# Mutations in a minibinder against a dienelactone hydrolase family protein

Target, a dienelactone hydrolase family protein: MAADLPERLVYAGFSLGAVPAQKLAQTRPGAAGARRYYSCVPLEAFGGVWPEGVPVQIHAMDTDPCFVGEGDVDAAREVAAHAEDAELFLYPGDQHYFADSTLPSYRPEAAALLRARTLEFLATV

Starting 86-residue minibinder: MNKLNFKLDPEGKVLEAYDYNGKLIKKYEGKASVKDIINFFSSVYKKQKNELNKEVSVLVISFPPFSKKDPKYKEILKELLKFVDQ

Folding the sequences together gives this model.
Amino acid sequence: MAADLPERLVYAGFSLGAVPAQKLAQTRPGAAGARRYYSCVPLEAFGGVWPEGVPVQIHAMDTDPCFVGEGDVDAAREVAAHAEDAELFLYPGDQHYFADSTLPSYRPEAAALLRARTLEFLATV
Amino acid sequence: MNKLNFKLDPEGKVLEAYDYNGKLIKKYEGKASVKDIINFFSSVYKKQKNELNKEVSVLVISFPPFSKKDPKYKEILKELLKFVDQ
Repeated sequence: MAADLPERLVYAGFSLGAVPAQKLAQTRPGAAGARRYYSCVPLEAFGGVWPEGVPVQIHAMDTDPCFVGEGDVDAAREVAAHAEDAELFLYPGDQHYFADSTLPSYRPEAAALLRARTLEFLATV
Repeated sequence: MNKLNFKLDPEGKVLEAYDYNGKLIKKYEGKASVKDIINFFSSVYKKQKNELNKEVSVLVISFPPFSKKDPKYKEILKELLKFVDQ
């Protein structure tokens, strides 16, 4: 399945999905970029190195208990410090899935900013 | 920019795939095993492969909220990591 994917991809993951997306971005050649929403795992999970030339953004709320209380924020800071072109965006609030308008966790102002940053990132990669 | 967006509902009973404009491409209803999920992703990707080009495309992996303490979290994660290794 993954071997059939084109090489020049942006790998984006939401929550649990961020883990396999991170694996793809760290281990497949030629990744165009990476996006992490609400979750991040340590670099050591997939070889300890962020690939050269692969931009990455990580987005989460600054008091989201799933992100802050379970170690994801520490992993996100590690990725941001290691990767050449990395941004960690922490939004005020405590919601997991704050950008999903179908859920009660939806926070429109933060979601709009996340969406704008996503579109800008995709336009530049 | 071509985009495939995959969504699984919290109960694992609905899989949906959307194109860049948010239009529904394919839907699966019914309890899905990990194999069913992998087959669904593969079939949607194959259907859209001719619309993906050499320019950048986005692969989105989105899952409902699961507690990391939930045994389903670890089981699903393990199978997804096997899937991406193939």

The target site centres on a strand running from Val10 to Phe14. Around it lie the target's N-terminal segment, a helix bearing Leu16, Pro20, Lys23 and Leu24, and loops carrying Glu70, His96 and Tyr97.

All structures and binding effects here are computed, not measured. The starting sequence, which has no reliably predicted binding pose, is the first working design. Residues belong to the binder unless assigned to the target.

## Leu59Phe + Phe83Met

Leu59 lies in strand 4 and Phe83 in helix 2, with no assignable contacts. These mutations leave predicted binding about as it is. The pose remains uncertain, and neither is kept.

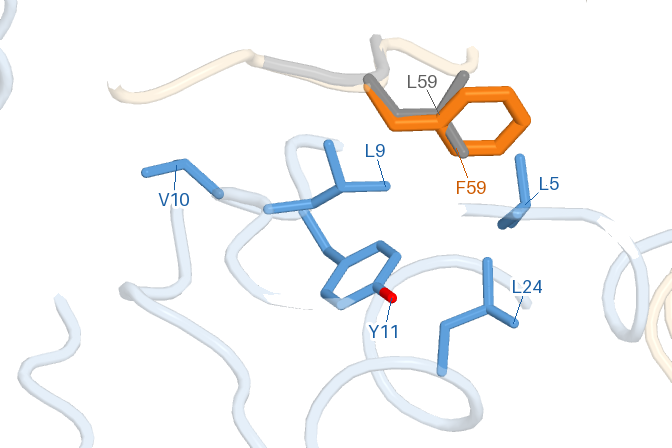
Leu59Phe, with the old side chain gray, the new one orange, and target residues including Leu5, Val10 and Tyr11 blue. Here and below, any dashes link polar atoms that lie close in one sampled model; the description keeps to bonds found in a majority of the models.

## Lys46Glu + Val84Ile

Lys46 in helix 1 and Val84 in helix 2 also lack defined partners. If both were mutated, binding would probably improve, and this candidate becomes the working design.

A pose emerges in which Ile84 rests against target Met1, Pro20, Lys23 and Leu24 and forms a backbone hydrogen bond with target Ala2. Glu46 makes no persistent contact. The larger isoleucine may fill this mostly nonpolar patch better, although neither mutation is tested alone.

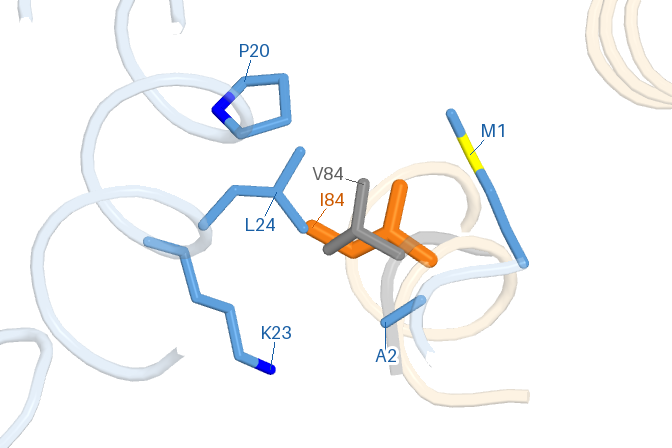
Val84Ile beside target Met1, Ala2, Pro20, Lys23 and Leu24.

## Phe63Gly

Phe63, in the loop after strand 4, contacts target Leu16 while its backbone hydrogen-bonds to target Tyr97. With glycine here, the binder is predicted to bind more tightly, and the mutation is kept.

Gly63 retains that bond and adds a backbone bond with target Phe14. Pro64 now engages target Ser15 and Leu16, and Pro65 reaches target His96, although Val58 leaves target Leu122. Removing the ring probably lets the loop settle closer to the target.

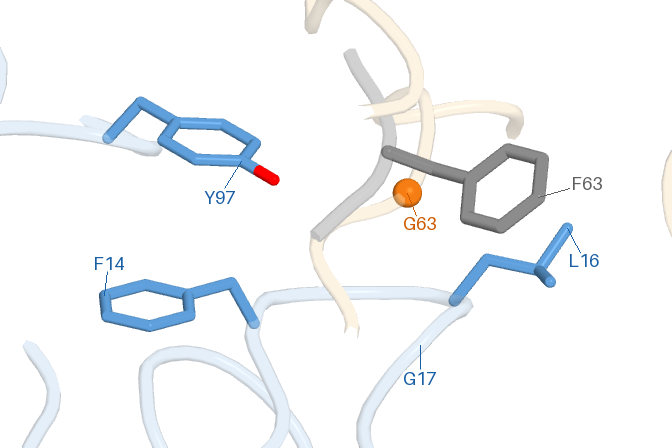
Phe63Gly with target Phe14, Leu16, Gly17 and Tyr97.

## Asn53Trp

Asn53 in helix 1 only grazes target Asp4, Leu5 and Pro6. The predicted effect of tryptophan on binding is negative, so asparagine stays.

Trp53 lies against target Leu5 and Pro6, and packing increases elsewhere, but Tyr45 loses its hydrogen bond to the backbone of target Met1. The bulky ring may shift helix 1 at a cost that the added packing does not repay.

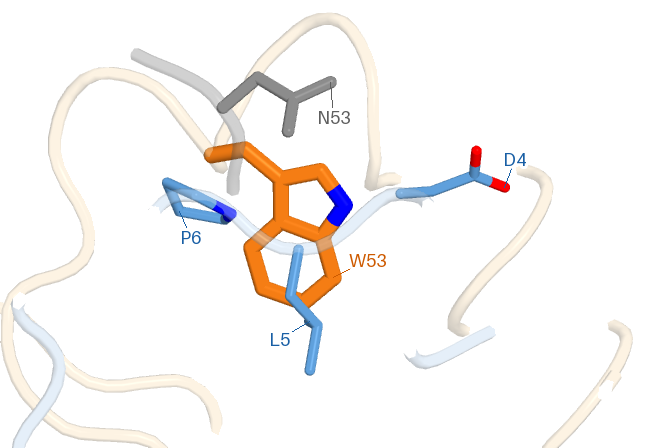
Asn53Trp near target Asp4, Leu5 and Pro6.

## Pro64Glu

Loop residue Pro64 sits against target Leu16, with a backbone hydrogen bond to target Ser15. Glutamate greatly weakens predicted binding and is dropped. No dependable pose remains. A flexible, charged residue plausibly removes both proline's restraint on the loop and its nonpolar contact.

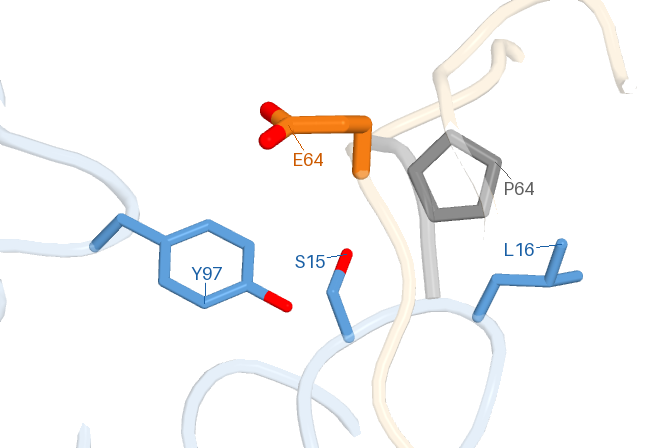
Pro64Glu with target Ser15, Leu16 and Tyr97.

## Pro64Leu

This candidate gives the same proline, the partner of target Ser15 and Leu16, a nonpolar replacement. Binding would probably be compromised, though less than with glutamate, and proline stays.

Leu64 merely brushes target Tyr97, while Ser67 and Lys68 lose their hydrogen bonds to target Glu70. Near target Asp4, Lys49 gains a salt bridge but Glu46 brings a like charge. Hydrophobicity alone seems insufficient, suggesting that proline shapes the loop.

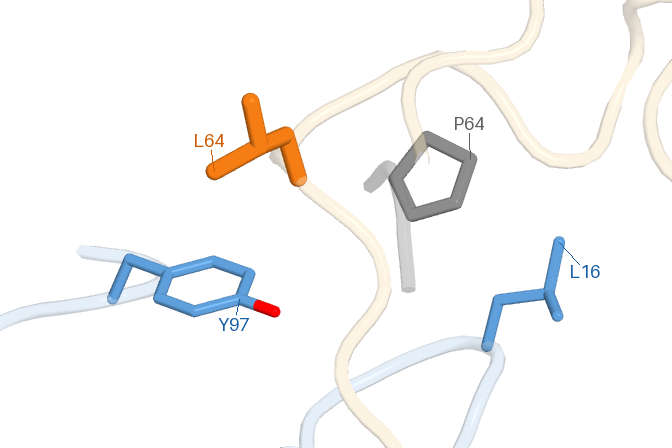
Pro64Leu with target Leu16 and Tyr97.

## Asp85Gly

Asp85 in helix 2 forms a salt bridge with target Lys23. With glycine, the binder is expected to bind more loosely, so aspartate is retained.

Gly85 hardly reaches the lysine, and a new bridge from Lys49 to target Asp4 apparently fails to compensate. The lost charge pair is a likely cause, and glycine may also fray the helix end.

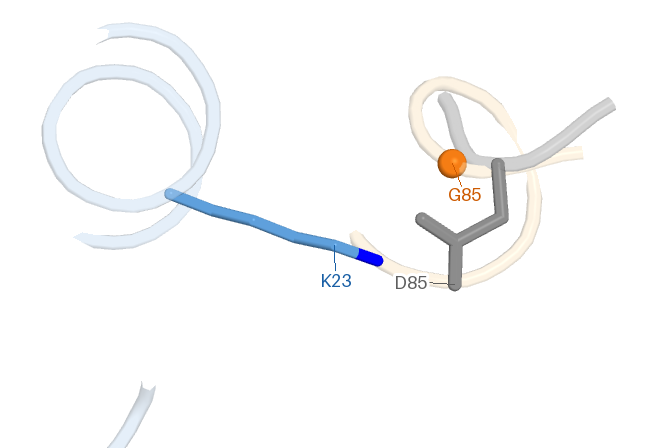
Asp85Gly beside target Lys23.

## Leu59Ala

Leu59 contacts target Leu5 and Tyr11, and its backbone pairs with target Val10 and Ala12. The computed effect of alanine is strongly negative, and it is discarded. The pose becomes uncertain. Alanine can form the same backbone bonds, so the pairing probably needs support from a larger side chain.

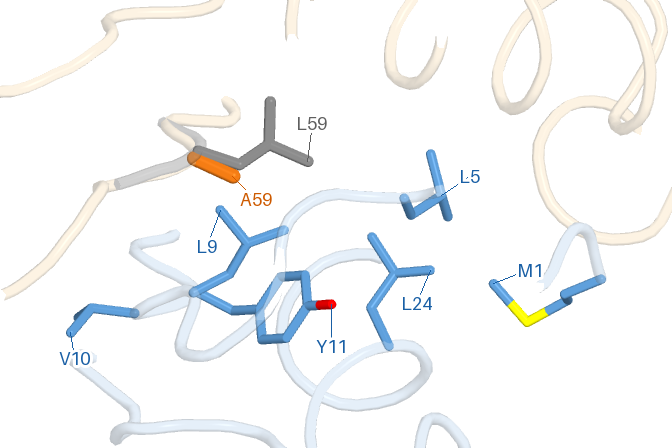
Leu59Ala among target residues including Leu5, Tyr11 and Leu24.

## Asn53Tyr + Gly63Asn

Asn53 lightly touches target Asp4, Leu5 and Pro6, while the Gly63 backbone bonds to target Phe14 and Tyr97. Together the mutations sharply weaken predicted binding, and neither is kept. No reliable pose results. Added bulk could hurt at either position, as with Trp53 and Phe63, but the effects cannot be separated.

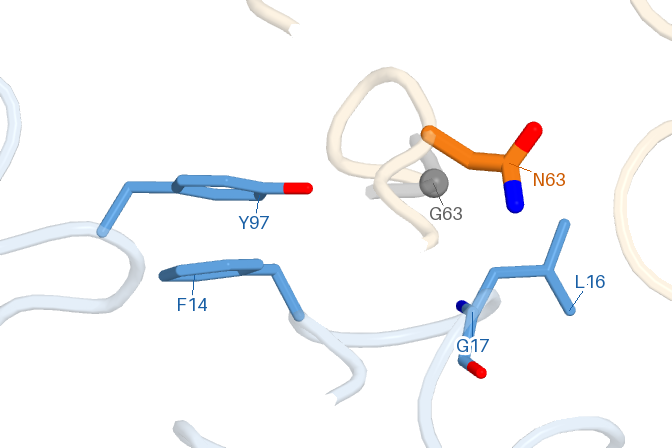
Gly63Asn with target Phe14, Leu16, Gly17 and Tyr97.

## Leu59Arg

Arginine replaces the leucine lying against target Leu5 and Tyr11. Binding would probably be severely compromised, so leucine stays. The binder can no longer be placed with confidence, plausibly because burying a charge among these largely nonpolar neighbours is costly.

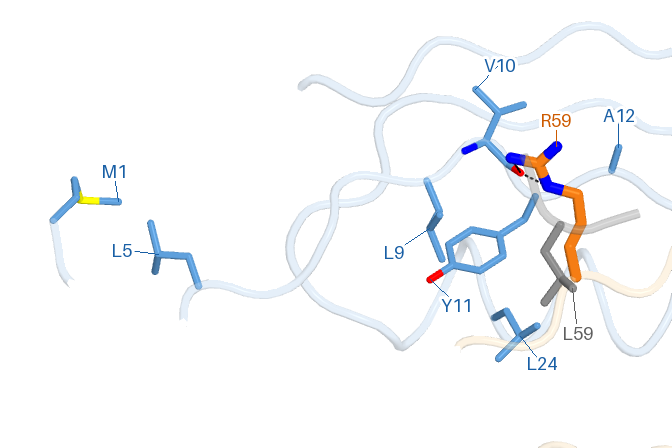
Leu59Arg among target residues including Leu5, Val10, Tyr11 and Ala12.

## Met1Val + Ile61Gln

The binder's N-terminal Met1 touches target Leu122. Ile61 in strand 4 pairs through its backbone with target Ala12 and Phe14 and contacts target Gly17 and Pro20. This candidate is predicted to bind far more loosely and is dropped.

Its pose is unresolved. A polar glutamine may suit the pocket poorly, though Met1Val could also contribute.

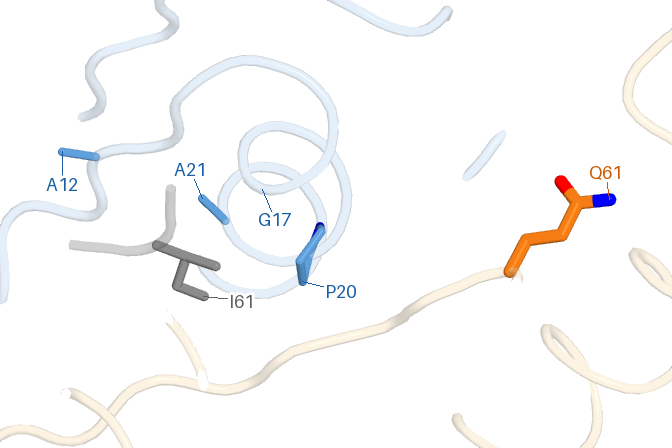
Ile61Gln, laid onto the earlier design's pose, with target Ala12, Gly17, Pro20 and Ala21.

## Val60Phe + Pro65Asp

Val60 in strand 4 meets target Phe14, and loop residue Pro65 rests on target His96 and Tyr97. The modelled effect on binding is strongly negative, and neither mutation is kept. No clear pose survives. Phenylalanine might crowd the paired strands, or aspartate might disrupt the loop's fit against the aromatic rings.

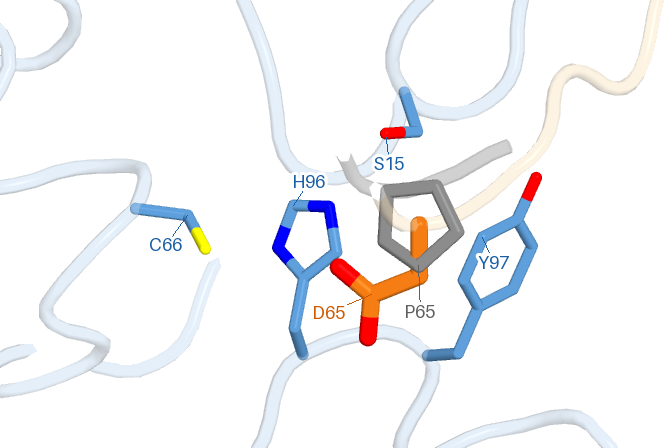
Pro65Asp with target Ser15, Cys66, His96 and Tyr97.

## Lys49Met

Lys49 in helix 1 makes glancing contact with target Asp4. Methionine weakens predicted binding, so lysine stays. Met49 has no lasting target partner. The contacts explain little here, although a loose attraction between opposite charges may be lost.

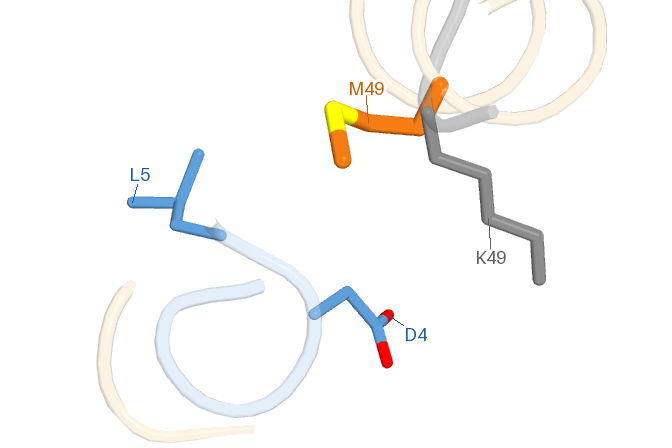
Lys49Met near target Asp4 and Leu5.

## Val60Thr + Phe83Tyr

Val60 contacts target Phe14, and Phe83 contacts target Met1. If both mutations were made, binding would probably improve greatly, and this candidate becomes the working design.

Thr60 touches target Ala12 as well as Phe14, and Tyr83 stays on target Met1. Tyr45 gains packing with target Leu5, and Leu77 with target Leu16. Both mutations introduce a hydroxyl while largely preserving shape, which may refine the fit. Neither shows a new hydrogen bond to the target, and neither can be credited alone.

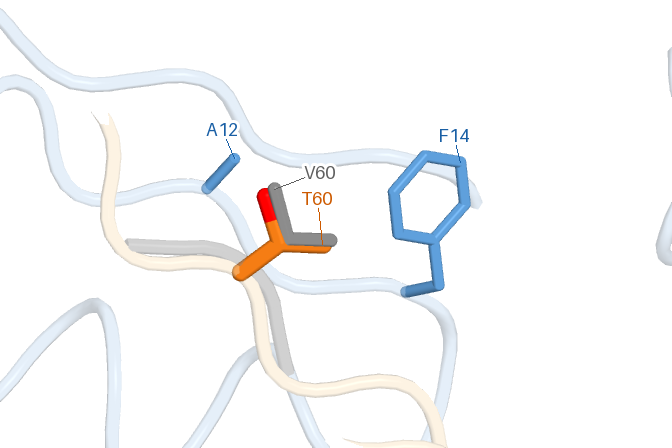
Val60Thr beside target Ala12 and Phe14.

## Ser62Asp + Gly63Phe

Ser62 in strand 4 lies against target Phe14, and the Gly63 backbone bonds to target Phe14 and Tyr97. This candidate is expected to bind much more loosely and is set aside.

Asp62 gains a hydrogen bond to target Tyr97, and Phe63 contacts target Leu16. However, the backbone bond from position 63 to target Phe14 disappears, and Pro64 loses target Ser15 and Leu16. The ring probably displaces the proline, consistent with the earlier Phe63Gly result, while the aspartate's share is unknown.

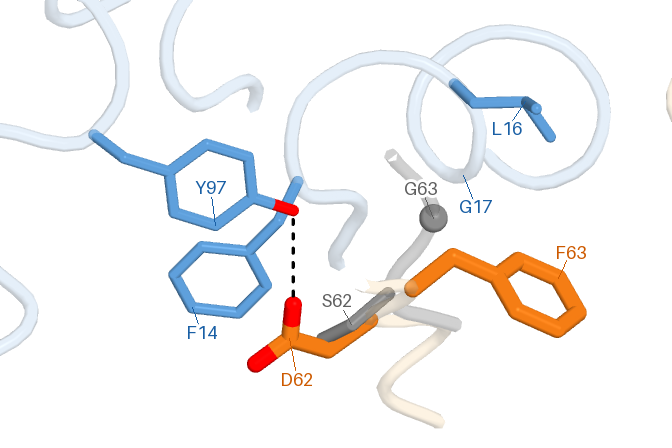
Ser62Asp + Gly63Phe with target Phe14, Leu16, Gly17 and Tyr97.

## Ser62Asp + Pro64Asn

Ser62 touches target Phe14, while Pro64 rests on target Leu16 and makes backbone bonds with it and target Ser15. The predicted effect on binding is strongly negative, and the working design stands. The pose is indeterminate. Losing proline's rigidity would fit the other results at position 64, but the added charge may also matter.

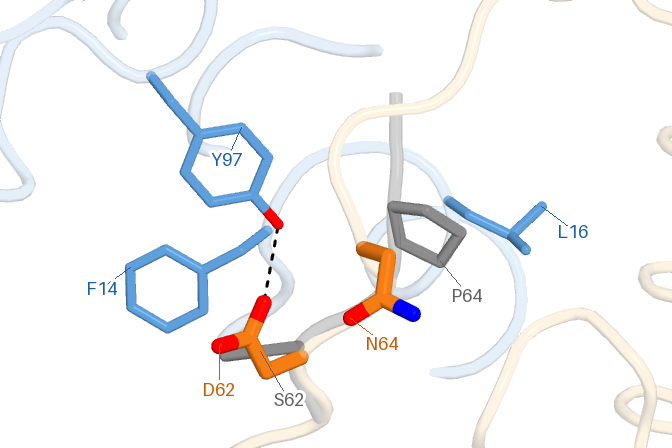
Ser62Asp + Pro64Asn with target Phe14, Leu16 and Tyr97.

## Gly63Phe + Pro64Asn

Gly63 and Pro64 together hold the loop against target Phe14, Ser15, Leu16 and Tyr97. Replacing both greatly weakens predicted binding, so neither mutation is kept.

Phe63 takes over the contact with target Leu16 but lacks the bond to target Phe14, and Asn64 only skims target Tyr97. Despite new contacts elsewhere, Pro65, Phe66 and Ser67 lose target His96, Ser15 and Glu70, respectively. The glycine–proline pair therefore appears to position the loop beyond it.

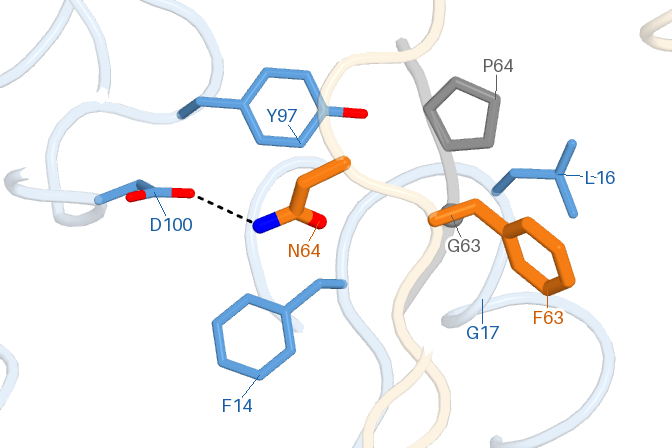
Gly63Phe + Pro64Asn with target residues including Phe14, Leu16 and Tyr97.

## Lys46Glu + Val60Thr + Phe63Gly + Phe83Tyr + Val84Ile

The best design overall carries these five mutations. It has a confidently modelled interface and is predicted to bind far better than the starting sequence.

Final design: MNKLNFKLDPEGKVLEAYDYNGKLIKKYEGKASVKDIINFFSSVYEKQKNELNKEVSVLTISGPPFSKKDPKYKEILKELLKYIDQ

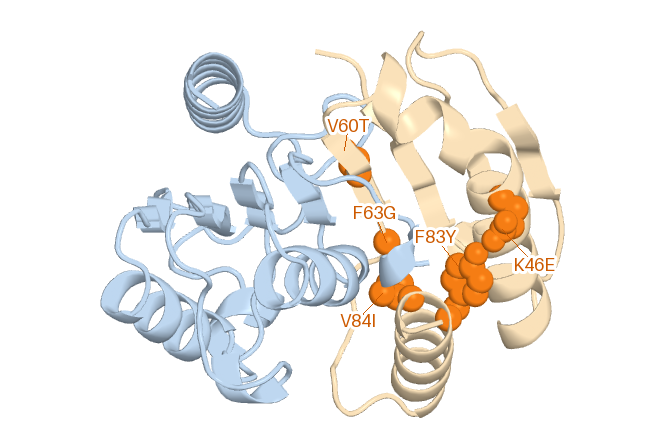
The final complex, with the target pale blue, the binder pale orange and side chains that differ from the start as orange spheres.

## What the target wants from a binder

The predictions favor a binder strand that pairs with target Val10 to Phe14, supported by sizeable nonpolar side chains at Leu59 and Ile61. Compact residues such as Thr60 and Ser62 suit the face beside target Phe14. Gly63, Pro64 and Pro65 then lead the loop past target Leu16, His96 and Tyr97, letting Ser67 and Lys68 reach target Glu70 and Asp72.

In helix 2, the favored arrangement sets hydrophobic Leu77, Leu81 and Ile84 against the target helix, with acidic Asp85 opposite target Lys23. Aromatic Phe41, Tyr45 and Tyr83 surround target Met1, and lysine is preferred to methionine at position 49. Thr60 with Tyr83, and Glu46 with Ile84, are supported only as pairs.

The predictions argue against a tiny or positively charged residue at 59, bulk at 53 or 63, replacing Pro64, and glycine at 85. Paired mutations also cast doubt on a large ring at 60, a polar residue at 61, and aspartate at 62 or 65. Extra packing is not favored when it comes at the expense of backbone hydrogen bonds.